# A nanobody against a YlbF family regulator

The target was a YlbF family regulator from Flavobacteriales, possibly a single domain of the protein. Its site lay across helices that mix aliphatic and aromatic side chains with charged ones.

Target sequence: MDIDGFRAELETRLLIEKEYIIQELSSIDDDQERLELLGKFNEKYKELIKRLANENGIELNAPYQNKSNPSNSENLSYEQIILGKTMSIYEKLVEELYEEIAMIRKHKH

Starting nanobody: QVQLVETGGGLVQPGGSLRLSCTASGFSIRNSLMHWVRQAPGKGLEWLSSIVPKIDLKSYADSVKGRFTISRDNAKNTLYLQMNSLQPDDTAVYFCARTSPYFIGSPPDYWGQGTQVTVSS

Here is the predicted structure of the unmutated complex.
């Protein structure tokens, strides 16, 4: 699995986890518990990177070699590359969760 | 450059009030998890209050609940702590701090220099 395939699969799994968080939010009236669910989503992002790497035999601490750019003398790890390629996807999903919480809180008045 | 600057500390008598300000630069407080934390002389850090990005969700430590109020003015990029019914054991250096909205379980990544509050008769 290349980095683009990893990113696409991670996005799919993150979307599933976001939907589980949204379902759980619908049964919660306590704002502190809502904040704890956001923390859970952060942990799921980290967990899914580790799980998907393990499924594909990727050592996250190993140096990543970009075959297209052999002049790269700084050996970034697979984890650093994956985080760089996936962070914007994760951040977008977190923004959507904040908007969902805001909508739920507004409708409970 | 990210900076947090606290102001509004000082000497106050027991039962008095103070409002602390924390002005942020290099990021938007609207989009950050913001905190107030204090350190009394010879003590560790004590979390006091947080405000969640984008929504009006506020939390408080039991020791300050009902006396302290966290708020923000997004137009001024400024965080506030209104402190009422101050007692001598509220004497501390007060810090504001920021946590990324995307990693809310993580320790704060930016801290102010602190402002001294002294409650004494």

All structures and outcomes here were computed, and none was tested experimentally. Numbering runs sequentially along each chain and follows no antibody scheme.

The nanobody met the target through CDR2 (V52 to I55, and L57) and CDR3 (P101 to I104). Each trial made swaps in the parent, the best design up to that point.

## Trial 1: P101E/I104D

With P101E/I104D, predicted binding fell sharply. Binder P101 had rested on target Y98 and hydrogen-bonded to it through the backbone, while binder I104 lay against target L35, L38 and G39. The variant had no reliable pose, plausibly because burying carboxylates on these largely nonpolar surfaces is costly.

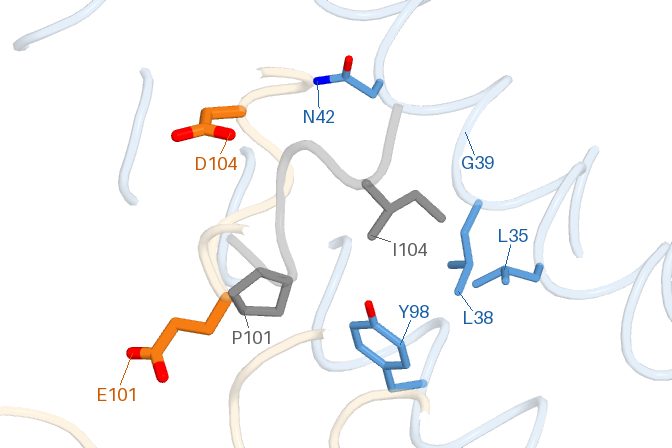
P101E/I104D overlaid on the parent's pose near target L35, L38 and Y98, with old side chains gray, new ones orange and target residues blue. Only one of the repeated predictions is pictured each time, with dashes for its possible hydrogen bonds; the text follows the consensus of the predictions, so the two can differ.

## Trial 2: Y102F

Y102F gave a loss of predicted affinity. The tyrosine had contacted target E91, V94 and E95, with a hydrogen bond to E95 and backbone hydrogen bonds to N42 and Y90. The variant's placement was uncertain, but phenylalanine lacks only the hydroxyl, suggesting that the bond to E95 mattered.

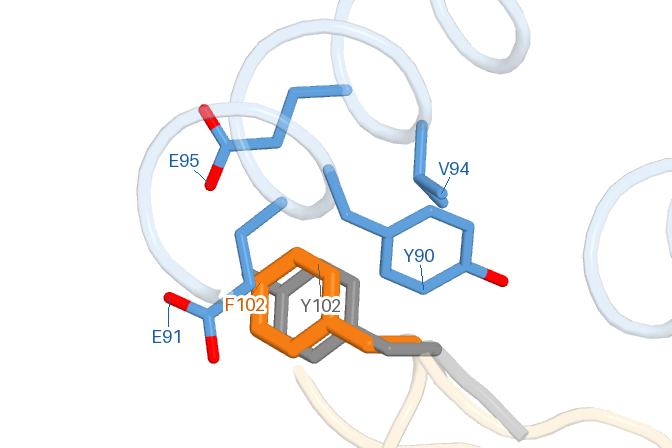
Y102F beside target Y90, E91, V94 and E95.

## Trial 3: L57R/I104H

The L57R/I104H variant was predicted to be a far worse binder than the parent. Binder L57 had touched target D31. Arginine might have paired with that aspartate, but no dependable pose emerged. Histidine may also have been too polar for target L35 and L38, though the two effects could not be separated.

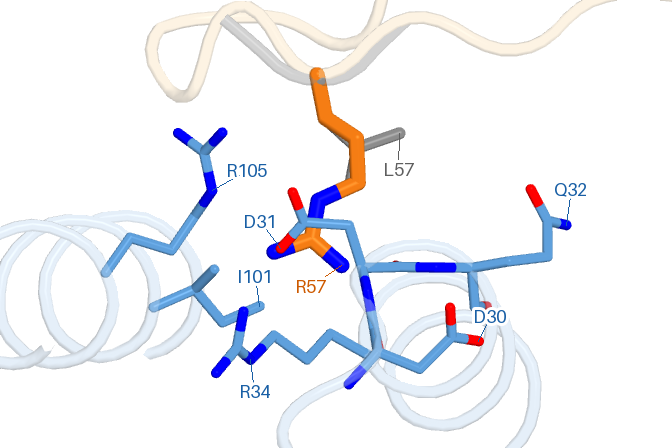
L57R overlaid on the parent's pose near target D31, Q32 and R34.

## Trial 4: P101L/I104G

Following P101L/I104G, modelled binding was greatly reduced, and the new contacts were unresolved. Glycine removed the side chain that had met target L35 and L38, while leucine replaced the rigid ring beside target Y98. Either swap could have loosened CDR3.

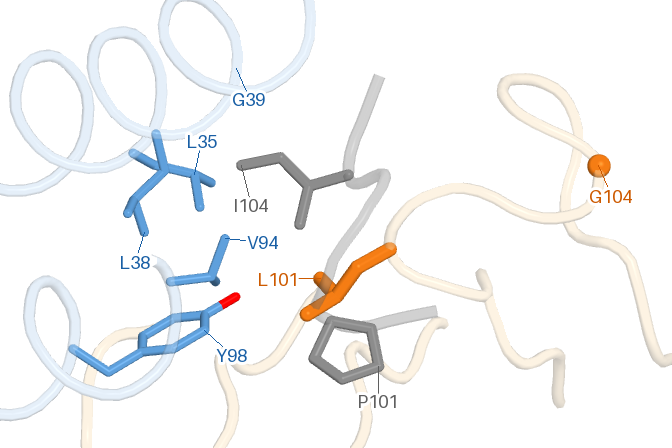
P101L/I104G overlaid on the parent's pose near target L35, L38 and Y98.

## Trial 5: Y102F/I104T

Compared with the parent, the binder carrying Y102F/I104T showed a large loss of predicted affinity and could not be placed reliably. The loss exceeded that of Y102F alone, implicating I104T. Threonine is branched like isoleucine but smaller and polar, so it probably covered the target's leucines poorly.

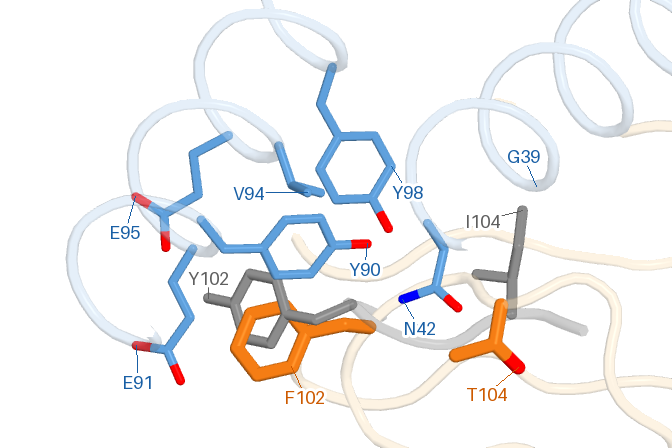
Y102F/I104T with target G39, N42, Y90 and E95.

## Trial 6: P101L/I104F

With P101L/I104F, computed binding dropped steeply, leaving no trustworthy pose. Both positions remained nonpolar, so hydrophobicity alone seemed insufficient. Phenylalanine may have crowded the target helix at G39, or leucine may have substituted poorly for proline against target Y98.

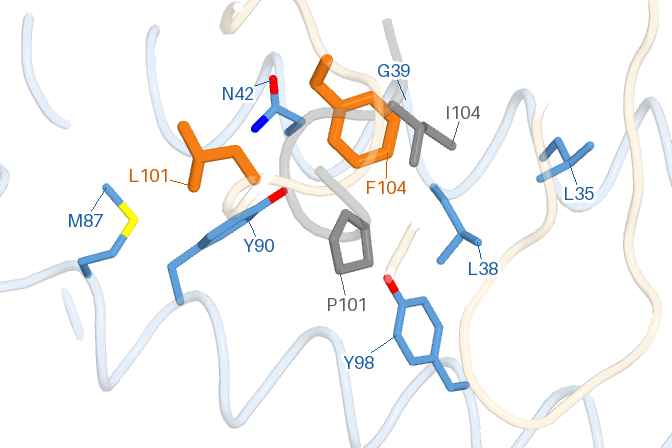
P101L/I104F among target L35, L38, G39 and Y98.

## Trial 7: R30I/I55W

R30I/I55W gave a gain in predicted affinity and replaced the starting design as parent. Binder I55 had touched target A102, whereas W55 lay against target Y98, I101 and R105. A broad indole suits such aromatic and aliphatic surfaces, including an arginine's stem. Binder position 30 made no lasting contact before or after, so tryptophan offered the likelier explanation, although neither swap was tried alone.

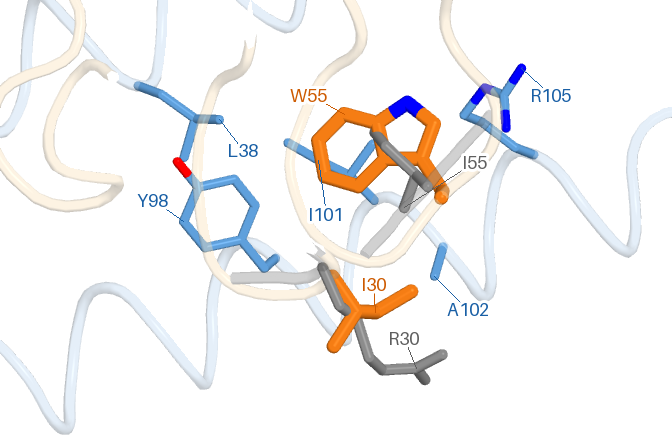
R30I/I55W with target Y98, I101, A102 and R105.

## Trial 8: P101W

The P101W variant was modelled as a far worse binder than the parent. Proline's packing and backbone hydrogen bond with target Y98 gave way to an ill-defined complex. This single swap suggested that the position needed proline's compactness, its backbone restraint, or both.

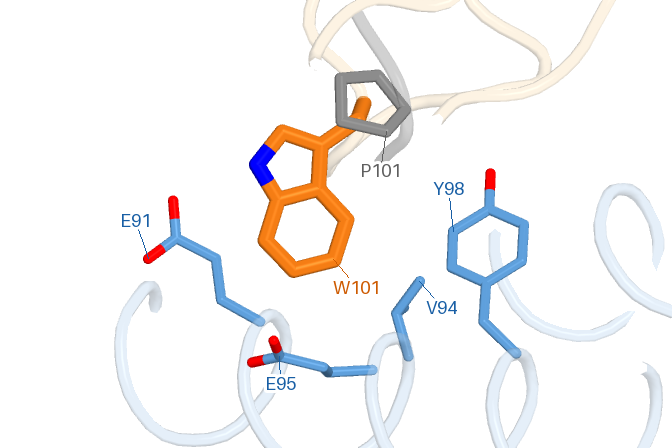
P101W near target E91, V94, E95 and Y98.

## Trial 9: G105F

Following G105F, predicted binding was enhanced, and the swap was kept. Glycine had made no persistent contact, while phenylalanine settled against target E36 and G39. A glycine in a helix leaves a shallow, exposed patch, and the new ring probably helped by covering the one at G39.

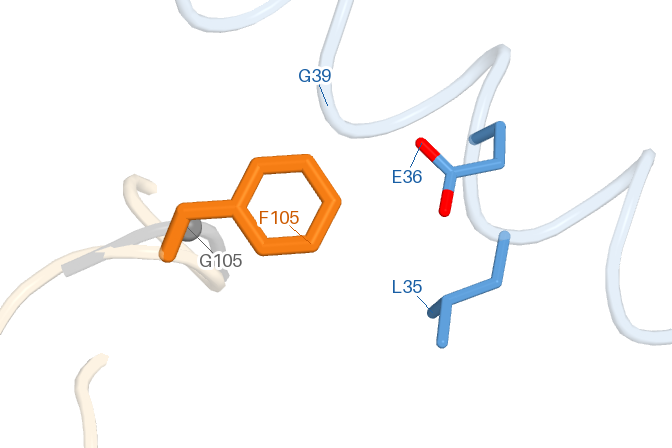
G105F beside target L35, E36 and G39.

## Trial 10: S28T/K58T

Relative to the parent, the binder carrying S28T/K58T showed essentially no change in predicted affinity. Neither position, in CDR1 and CDR2 respectively, engaged the target consistently with either side chain. The parent was retained.

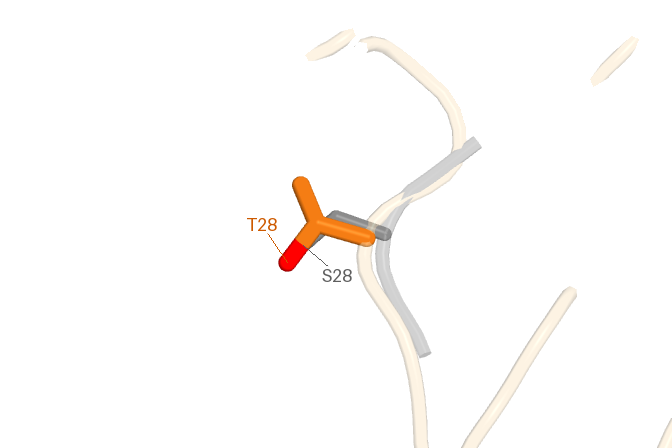
S28T, with no target residue near enough to be drawn.

## Trial 11: W55I/F103G

With W55I/F103G, predicted binding went far down. Binder W55 had contacted target L38, I101 and R105, and binder F103 had nestled among target Y45, K46, M87 and Y90. No clear pose remained, presumably because both loops surrendered aromatic packing at once.

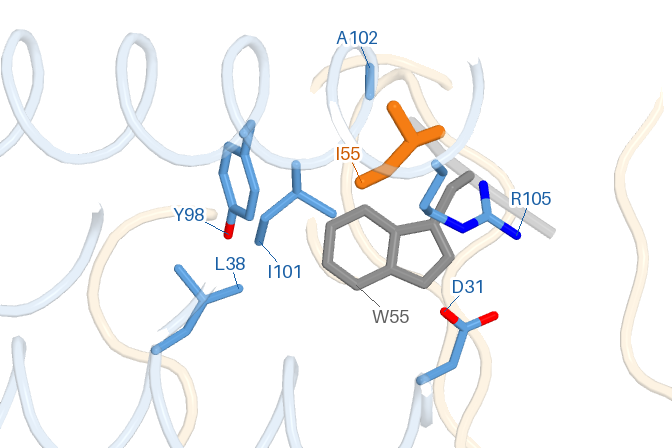
W55I near target L38, Y98, I101 and R105.

## Trial 12: V52L/P101E

V52L/P101E gave a large loss of computed affinity, with no settled arrangement. Leucine added bulk where binder V52 had met target L35, and glutamate put a charge where proline had met target Y98. The result matched earlier losses on replacing binder P101, although V52L may have contributed.

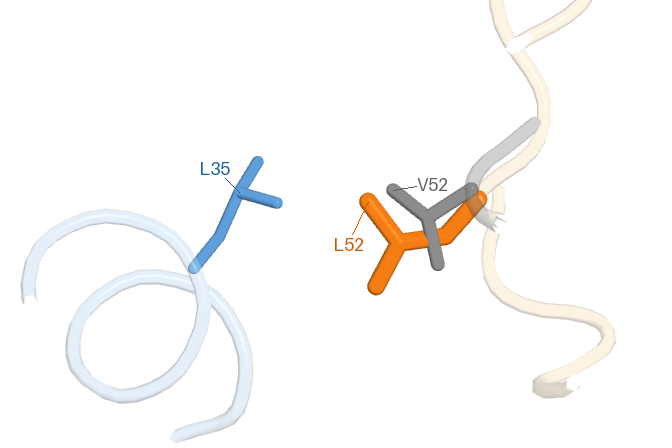
V52L overlaid on the parent's pose beside target L35.

## Trial 13: L57T/I104W

The L57T/I104W variant was expected to bind far worse than the parent, and its contacts could not be assigned. Binder I104 had fitted against target L35, L38 and G39, with a backbone hydrogen bond to N42. Tryptophan may have been too large there, while threonine shortened the side chain facing target D31.

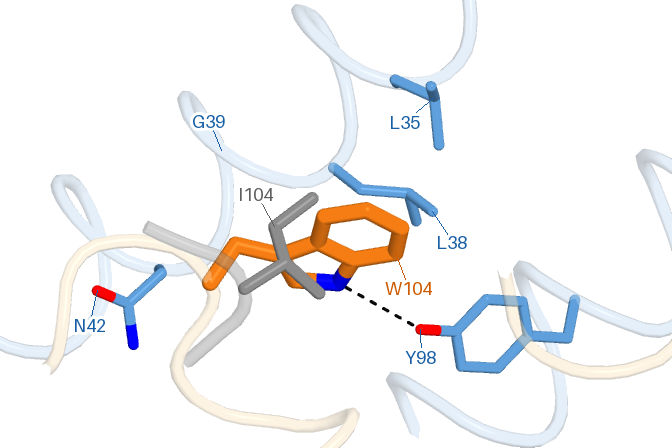
I104W among target L35, L38, G39 and N42.

## Trial 14: V52A/K58T

Following V52A/K58T, modelled binding was enhanced, and both swaps were carried forward. Binder A52 still touched target L35, and position 58 still lacked a stable contact. Elsewhere, binder L57 gained target Q32 and binder F105 gained target E43. The smaller alanine may have let the loops seat more closely. K58T had been part of a neutral pair earlier, which favored this reading without proving it.

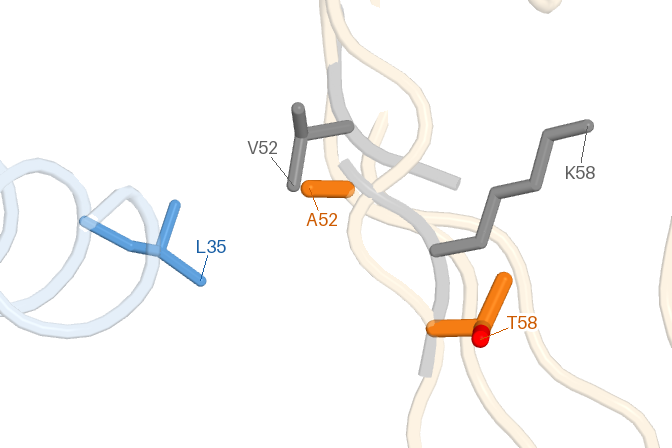
V52A/K58T with target L35.

## Trial 15: K54R/W55A

Compared with the parent, the binder carrying K54R/W55A showed a loss of predicted affinity. Arginine preserved lysine's salt bridge to target E95 and its contact with Y98. Tryptophan had spanned target D31, L35, L38, Y98, I101 and R105, whereas alanine only grazed I101. Binder L57 left target Q32 and picked up R34, I101 and R105, apparently without making up for the missing indole.

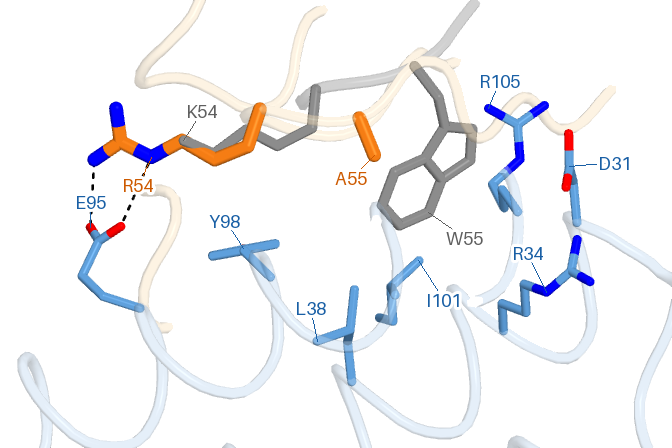
K54R/W55A with target E95, Y98, I101 and R105.

## Trial 16: W55Y/F103S

With W55Y/F103S, predicted binding fell heavily, and the pose became uncertain. Tyrosine offered a smaller ring where tryptophan had bridged target L38 and Y98. Small, polar serine probably could not fill phenylalanine's place by target Y45, M87 and Y90. Each swap's share of the loss remained unknown.

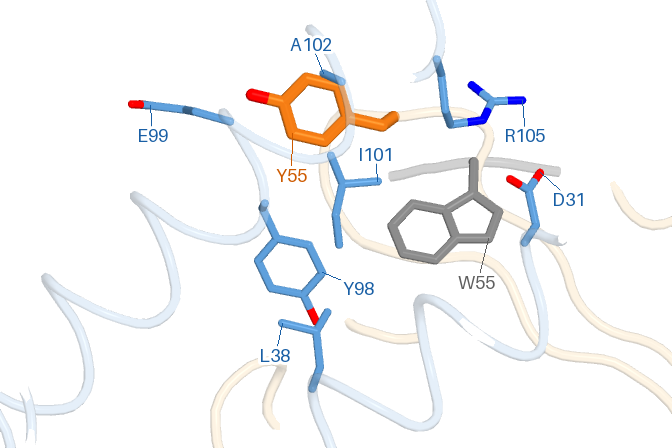
W55Y near target L38, Y98, I101 and R105.

## The design carrying R30I/V52A/I55W/K58T/G105F

The best design came from trial 14 and included the swaps of trials 7 and 9. It was predicted to bind far better than the starting nanobody, through a confidently modelled interface.

Final sequence: QVQLVETGGGLVQPGGSLRLSCTASGFSIINSLMHWVRQAPGKGLEWLSSIAPKWDLTSYADSVKGRFTISRDNAKNTLYLQMNSLQPDDTAVYFCARTSPYFIFSPPDYWGQGTQVTVSS

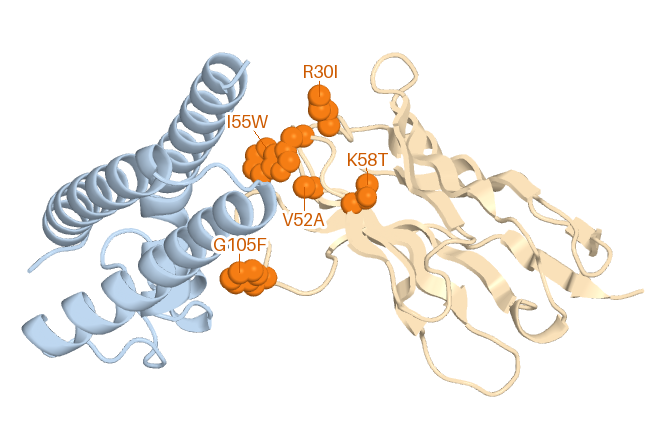
The whole final complex, with the target pale blue, the binder pale orange and side chains that differ from the start as orange spheres.

## What the target wanted from a binder

In CDR3, the predictions favored keeping the original core: proline at 101 against target Y98, tyrosine at 102 bonded to target E95, phenylalanine at 103 among target Y45, M87 and Y90, and isoleucine at 104 on target L35 and L38. Single swaps supported the first two, while evidence for the others came from pairs. Beside this core, phenylalanine at binder 105 usefully extended the interface over target E36, G39 and E43.

In CDR2, the favored design had a small residue at 52 by target L35, proline at 53 on target Y98, a cation at 54 for target E95, tryptophan at 55 bridging the helices, and leucine at 57 by target D31 and Q32. None of these was tested in isolation.

The predictions argued against replacing the binder's P101, removing its Y102 hydroxyl, or shrinking its aromatics at 55 and 103. They also disfavored every variant with a charged, polar, tiny or aromatic residue at binder 104.